Binder replacements against a Mitsuokella GGDEF domain-containing protein

A methionine, set on a strand and met by several hydrophobic binder side chains, marked this site on a GGDEF domain-containing protein from Mitsuokella. All structures and binding effects described here were computed, and none was measured.

Target sequence: MQRDILATKWPIYDAKGNIAGLMGYFVSAEALARVQQQSHKAAFVDAVTGLANVKGLLFLLAQYLDEYRFSHRNFVAIFIKIRAIDRLLRRYGTEACDEVLCCIAEEIRRVLGPVGASGRFERNQFLVFSQYNSQEEVRDLGQRLRTGIESIHNFGQRSCTLFVELHMAYPQDQSDFYEDIITALLGSSRKK

Starting minibinder, 63 residues: MSDDYVEIFIEYYDEDDGKFKRLSAFIPLERFEIFLKLAKLLQGFHLDFLKKFLERYGGKEVN

In silico complex, binder last:
Amino acid sequence: MQRDILATKWPIYDAKGNIAGLMGYFVSAEALARVQQQSHKAAFVDAVTGLANVKGLLFLLAQYLDEYRFSHRNFVAIFIKIRAIDRLLRRYGTEACDEVLCCIAEEIRRVLGPVGASGRFERNQFLVFSQYNSQEEVRDLGQRLRTGIESIHNFGQRSCTLFVELHMAYPQDQSDFYEDIITALLGSSRKK
Amino acid sequence: MSDDYVEIFIEYYDEDDGKFKRLSAFIPLERFEIFLKLAKLLQGFHLDFLKKFLERYGGKEVN
């Protein structure tokens, strides 16, 4: 016998930030417990690149949001997309694609340093969190990420040309920030 | 596979129709855990996004 669990209802907001409705859910208690058990066993690291995976990115986001909300520390979420990865996958296959992804991850680590916050949430998309004191710092970080990744011209015996698309999202932009995070971390079901 | 899904619903006032509406969809359970964590972290979701998100999972208006 299963009972549905109706959790706390959540407010839904319109574009102006006003409450527009409510959201709720119905879930089997047994099924939820099973998924929570699997989540406790899951690694927080992407097996291909060694950066955080989606679970690791959620953990990092929680920490950055806590500091933003309770310690007033500004941070930026930098979304990185490299369209060439799709072409490399088609041309050279998965193993070659993974080699390039590792090179990209190594550049991200080099730019951020040993305690940087970064992860991969799609085959060709990465996310960085960074606290900052000025927009100049954010721009400089973005430039260093772009320059480092776009300087990768070879992987193994093959050549490549990588173009980096960057998008900056800020928690003070509330609805736009939430949309960006949700699309990235929940959007993986749109695989085609 | 029925235990591998969660029903998510939204209830909102549609100003164009002057009526309350309810939209419902079934989401894979592993996706739901991420959704729940994000909802808590982000203190809810926006109507336009939730309508699009639920439609992606075959969302239907419920009377």

That methionine was the target's Met23. The binder's first strand paired with target residues Leu22 to Phe26, while its two helices, joined by a loop, reached target helices bearing Leu58, Arg69, Tyr178, Ile182 and Leu186. Each mutant was compared with the reference, the best design up to that point. Replacements always refer to the binder.

1. R31H with L42M was predicted to boost binding. In the first helix, His31 kept the arginine's packing and backbone-directed hydrogen bond at target Leu186, but lost target Ser188. In the loop, Met42 stayed on target Tyr178 and left Ile182. Neither side chain added a contact, so the benefit may have come indirectly, perhaps from a new backbone hydrogen bond between binder Tyr13 and target Ala20. This mutant became the reference.

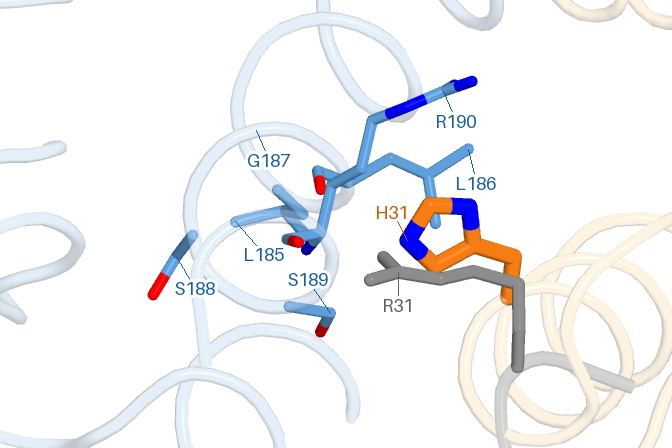
R31H near target Leu186 and Ser188, with the old side chain gray, the new one orange and target residues blue. In every panel, a dashed line is a polar contact in that particular model; the description keeps to bonds found in a majority of the models.

2. With E30F, L47E and K52T, predicted binding was far weaker, and no reliable complex emerged. Binder Glu30 had hardly reached the target. In the second helix, however, Leu47 had rested on target Ile12, and Lys52 had formed a salt bridge with target Asp176. Placing a charge beside a hydrophobic residue and removing an ion pair were both plausible costs.

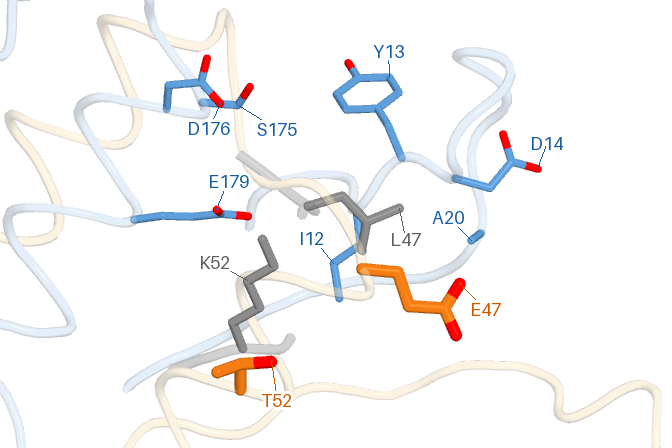
L47E and K52T with target Ile12, Tyr13, Asp176 and Glu179.

3. The mutant carrying Y13L, M42H and F49W ranked lower. Binder Leu13 preserved the backbone bond to target Ala20, and His42 added a hydrogen bond to target Ser175 while staying on Tyr178. Trp49 covered target Tyr178, Glu179 and Ile182 as the phenylalanine had, but lost a backbone hydrogen bond to Ser175. This fairly even exchange did not explain the decline.

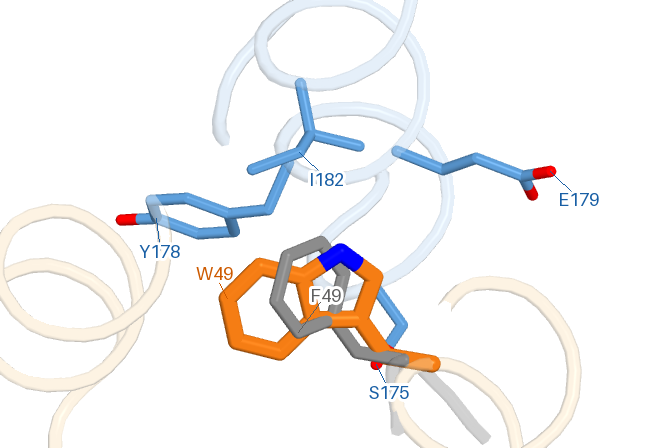
F49W beside target Ser175, Tyr178, Glu179 and Ile182.

4. Y5N, I10L and F45G together were predicted to diminish binding. Binder position 5 had no lasting contact in either form. On the strand, Leu10 only grazed the target where isoleucine had packed against Ile12 and Met23. Gly45 gave up the phenylalanine's contacts with target Trp10 and Met23, and binder positions 45 and 47 both lost their backbone bonds to target Tyr13. A flexible glycine may have loosened the loop, and leucine may have suited the strand less than a beta-branched residue.

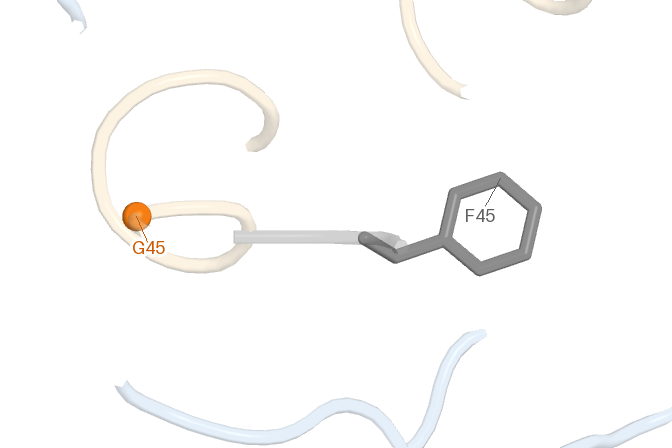
F45G, with the old binder laid onto the new pose and no target residue close enough to be drawn.

5. Predicted binding was stronger with K37R, Q43E and G44K. Arg37, in the binder's first helix, kept the lysine's contact with target Leu58 and added a hydrogen bond to Ser39. In the loop, Glu43 turned simple packing against target Arg69 into a salt bridge, and Lys44 lay against target Tyr13, where glycine had made no stable contact. Any of these could have helped, and all were carried into the new reference.

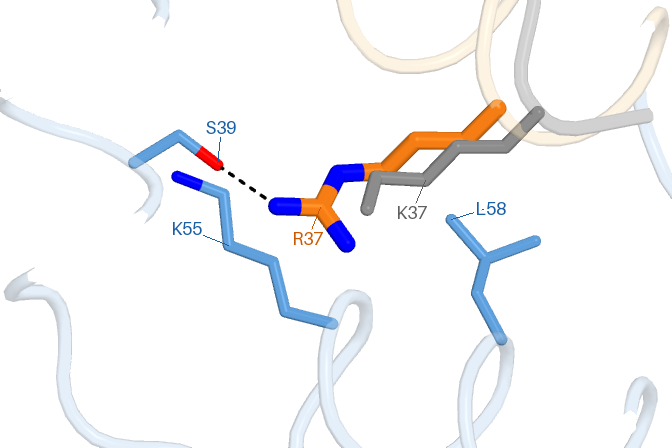
K37R among target Ser39, Lys55 and Leu58.

6. Combining Y5E, L41R and F53V ranked far lower and left the binder without a dependable pose. Binder Tyr5 had lacked a consistent partner, but Leu41, in the first helix, had nestled against target Leu61, Ala62 and Leu65. Arginine would bring positive charge to that nonpolar patch, close to target Arg69. In the second helix, valine probably could not match the reach of Phe53 to target Ile182 and Leu186.

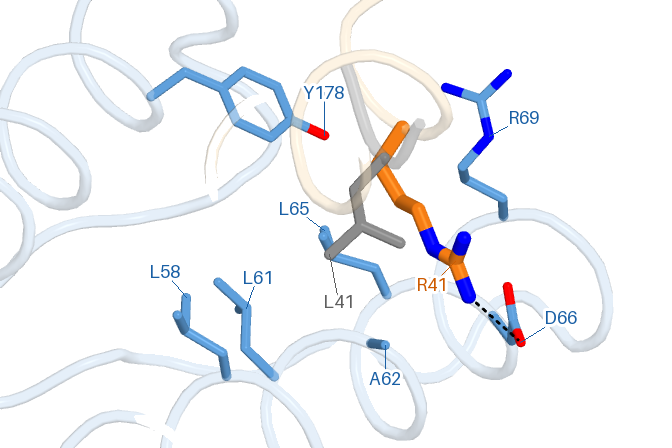
L41R facing target Leu61, Ala62, Leu65 and Arg69.

7. L47F and R56L were predicted to diminish binding sharply. Binder Phe47 retained the leucine's contacts with target Ile12 and Tyr13 and also reached Ala20. Farther along the second helix, Arg56 had hydrogen-bonded to target Thr183 and the backbone of Gly187, whereas Leu56 merely brushed Leu186. Losing these polar links was a likely cost, though the larger ring could also have disturbed the fit: binder Ile8 left target Met23, and the backbone bond to target Ala20 disappeared.

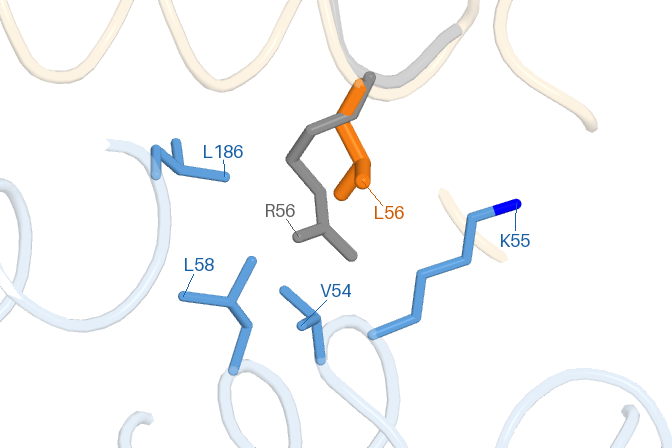
R56L, with the old binder laid onto the new pose, near target Val54, Lys55, Leu58 and Leu186.

8. F9Y, F32I and I34H gave much weaker predicted binding. Binder Tyr9 maintained strand pairing with target Gly24 and most of the phenylalanine's packing, apart from Lys9. In the first helix, Ile32 lost the hold that phenylalanine had on target Tyr25 and Leu32. His34 kept target Val54 and Leu186 and added Leu58, but put a polar ring among aliphatic side chains. Either helix replacement offered a reasonable explanation.

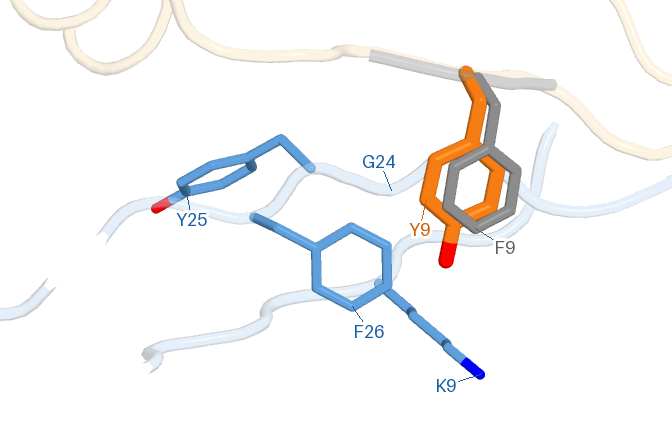
F9Y with target Lys9, Gly24, Tyr25 and Phe26.

9. With F35Y, L41F and E43A, the mutant ranked far lower, and its placement on the target was uncertain. Tyr35 introduced a hydroxyl where the binder's first helix had met target Met23. Phe41 may have been too bulky for the leucine's place against target Leu61, Ala62 and Leu65, and Ala43 could not form the salt bridge to target Arg69. Their separate effects remained unresolved.

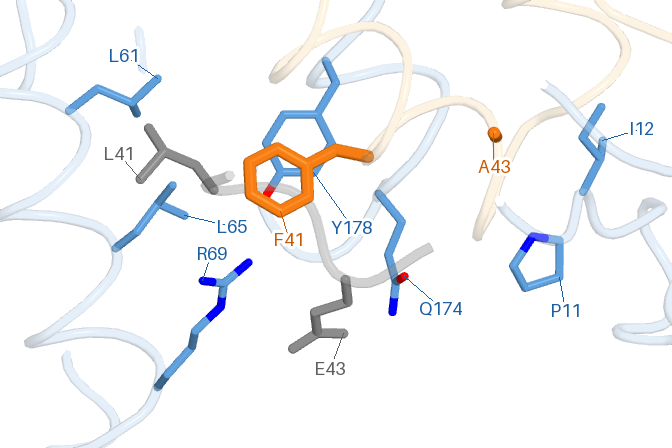
L41F and E43A, with the mutant laid onto the earlier design's pose, near target Leu61, Leu65, Arg69 and Tyr178.

10. D4N, V6A and E7L were predicted to boost binding. Binder position 4 remained without a stable partner. On the strand, Ala6 kept target Val27 but left Tyr25, while Leu7 preserved the backbone bond and packing at target Phe26, an aromatic neighbour that plausibly suited leucine better than glutamate. Binder Phe32 now reached target Val27, and binder Leu29 and Leu36 met target Leu32, suggesting closer seating of the first helix. The reference now included these replacements.

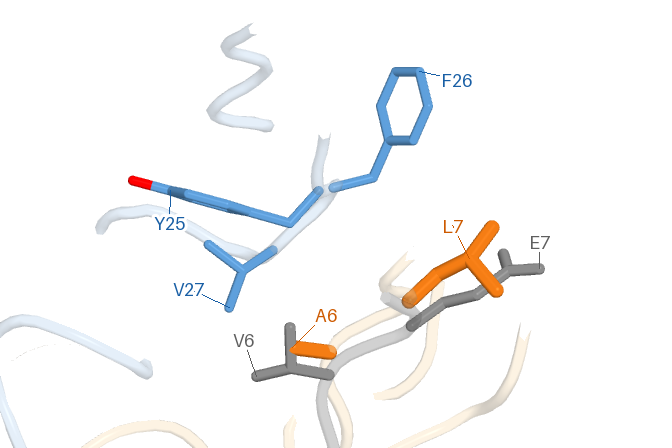
E7L and V6A alongside target Tyr25, Phe26 and Val27.

11. Predicted binding was weaker after L7M, I10M and F32I. Both methionines preserved the strand's contacts, Met7 with target Phe26 and Met10 with target Ile12 and Met23. Ile32, as in mutant 8, made no lasting contact, giving up target Tyr25, Val27 and Leu32. The recurrence suggested that this position needed the reach of the ring, although F32I was never tested alone.

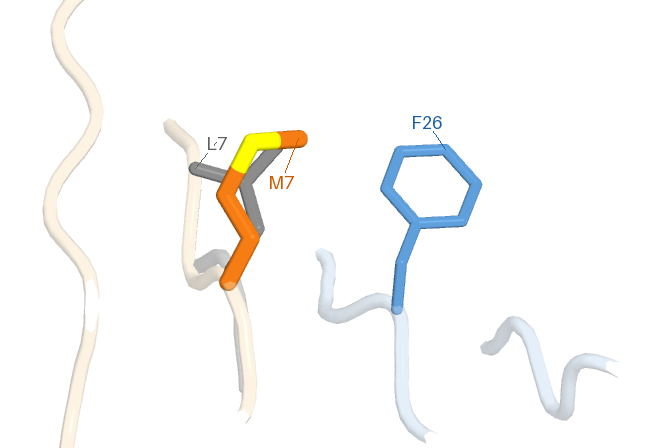
L7M next to target Phe26.

12. F32L, L47Q and F49R lowered the ranking greatly, with no trustworthy model of the complex. Leucine shortened the binder side chain facing target Tyr25, Val27 and Leu32. Glutamine put a polar group by target Ile12, and arginine replaced the ring lying on target Tyr178, Glu179 and Ile182. Acidic Glu179 might have welcomed the charge, but the combined loss of hydrophobic packing probably mattered more.

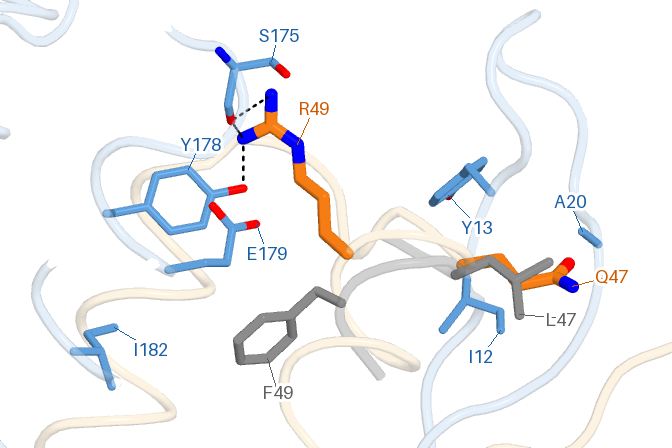
F49R and L47Q with target Ile12, Tyr13, Tyr178, Glu179 and Ile182.

13. The mutant with Y5E, F45V and L47V ranked higher. Binder Glu5, like the tyrosine, only skimmed target Val27, making it an unlikely culprit in mutant 6. Val45 left target Met23 but kept Trp10, Val47 stayed on target Ile12, and both retained their backbone bonds to target Tyr13. Binder Ala39 also reached target Trp10, and Lys44 bonded to the backbone of target Gly17. Unlike glycine, the compact valines may have supported the pairing while letting the loop settle. This mutant took over as the reference.

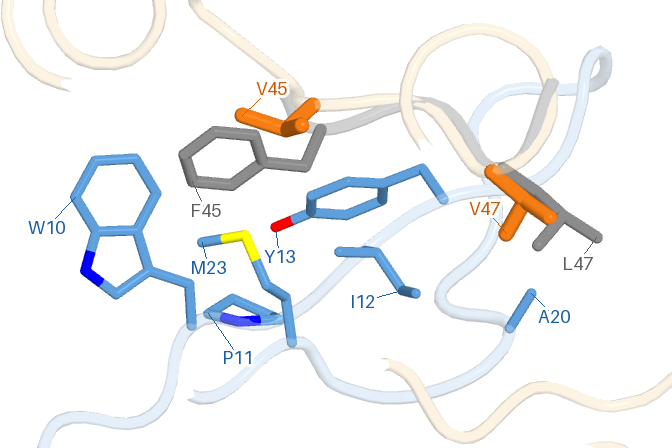
F45V and L47V beside target Trp10, Ile12, Tyr13 and Met23.

14. I8V, L50F and Y57F were predicted to diminish binding substantially. On the binder's strand, Val8 kept target Met23 and added Tyr25. In the second helix, Phe50 met target Ile12 and Met23 as leucine had, and position 57 remained marginal. Binder Val45 lost target Trp10 and binder Leu29 lost target Leu32. Crowding by the new ring at 50 was possible, but the contacts gave no clear reason for so large a drop.

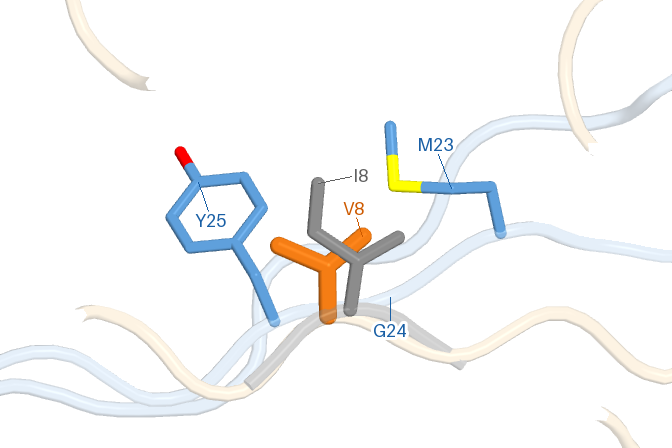
I8V against target Met23, Gly24 and Tyr25.

15. For F9W, M42D and R56H, predicted binding was far weaker. Binder Trp9 spread beyond target Gly24 and Phe26 onto Lys9, Leu22 and Met23, while binder Ile8 lost that methionine. Asp42 abandoned the loop's contact with target Tyr178. His56 traded the arginine's hydrogen bonds to target Thr183 and Gly187 for packing and a bond to the backbone of Leu186. The tryptophan's broader coverage evidently did not make up for the combined changes.

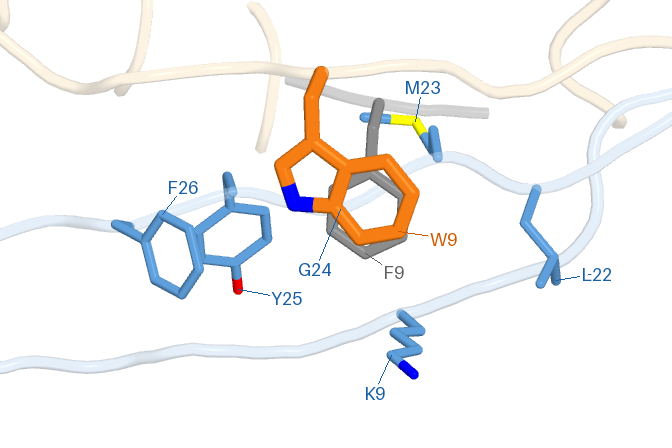
F9W over target Lys9, Leu22, Met23, Gly24 and Phe26.

16. L29Y with H46S ranked lower. In the binder's first helix, Leu29 had fitted against target Ala31, Leu32 and Val35. Tyrosine kept only Ala31 of these, turning toward target Val27 and hydrogen-bonding to the backbone of Ser28. In the loop, Ser46 replaced the histidine's glancing contacts with a hydrogen bond to target Ser175. The new polar bonds may have been worth less than the lost aliphatic packing.

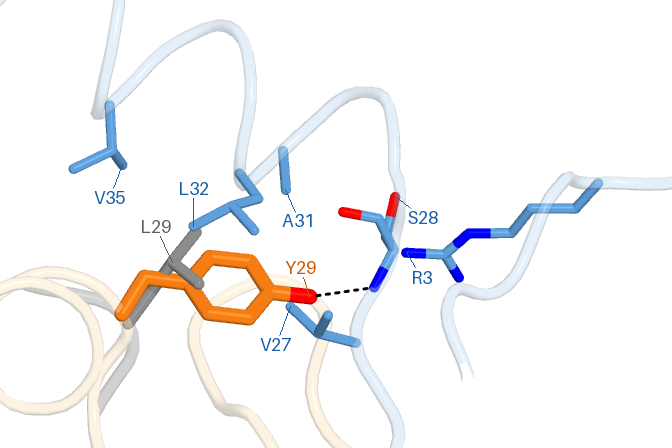
L29Y among target Val27, Ser28, Ala31, Leu32 and Val35.

Mutant 13 was the best design overall. It ranked far above the start, had a confidently modelled interface, and carried D4N, Y5E, V6A, E7L, R31H, K37R, L42M, Q43E, G44K, F45V and L47V.

Final sequence: MSDNEALIFIEYYDEDDGKFKRLSAFIPLEHFEIFLRLAKLMEKVHVDFLKKFLERYGGKEVN

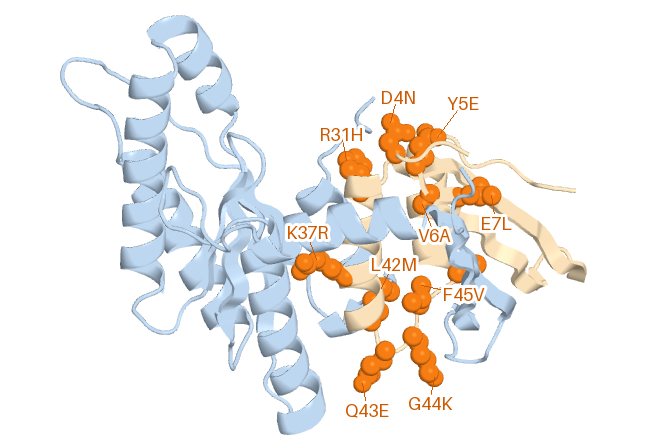
The whole final complex, with the target pale blue, the binder pale orange and side chains that differ from the start as orange spheres.

Because replacements always came in groups, the preference at any single position remained an inference. The predictions favored backbone pairing from binder positions 7, 9, 11 and 13 to target Phe26, Gly24, Leu22 and Ala20, and from binder positions 45 and 47 to target Tyr13, with compact valines at those last two. They favored hydrophobic cover for target Met23 from binder Ile8, Ile10, Phe35 and Leu50, and binder Leu7 and Phe9 against target Phe26.

On the binder's helices, the predictions favored Leu29 and Phe32 around target Leu32, Leu41 against target Leu61 and Ala62, and Phe49 and Phe53 over target Tyr178, Ile182 and Leu186. The preferred polar links joined binder Arg37 to target Ser39, Glu43 to target Arg69, Lys52 to target Asp176 and Glu179, and Arg56 to target Thr183 and Gly187.

The predictions argued against combinations that put glycine at binder position 45, charged or polar groups at 41, 47 or 49, or aspartate at 42, and against those that shortened the side chains at 32, 53 or 56. Larger aromatic residues at 9, 29, 35, 41, 47, 49 and 50 appeared only in lower-ranked mutants, so a close fit seemed to count for more than added bulk.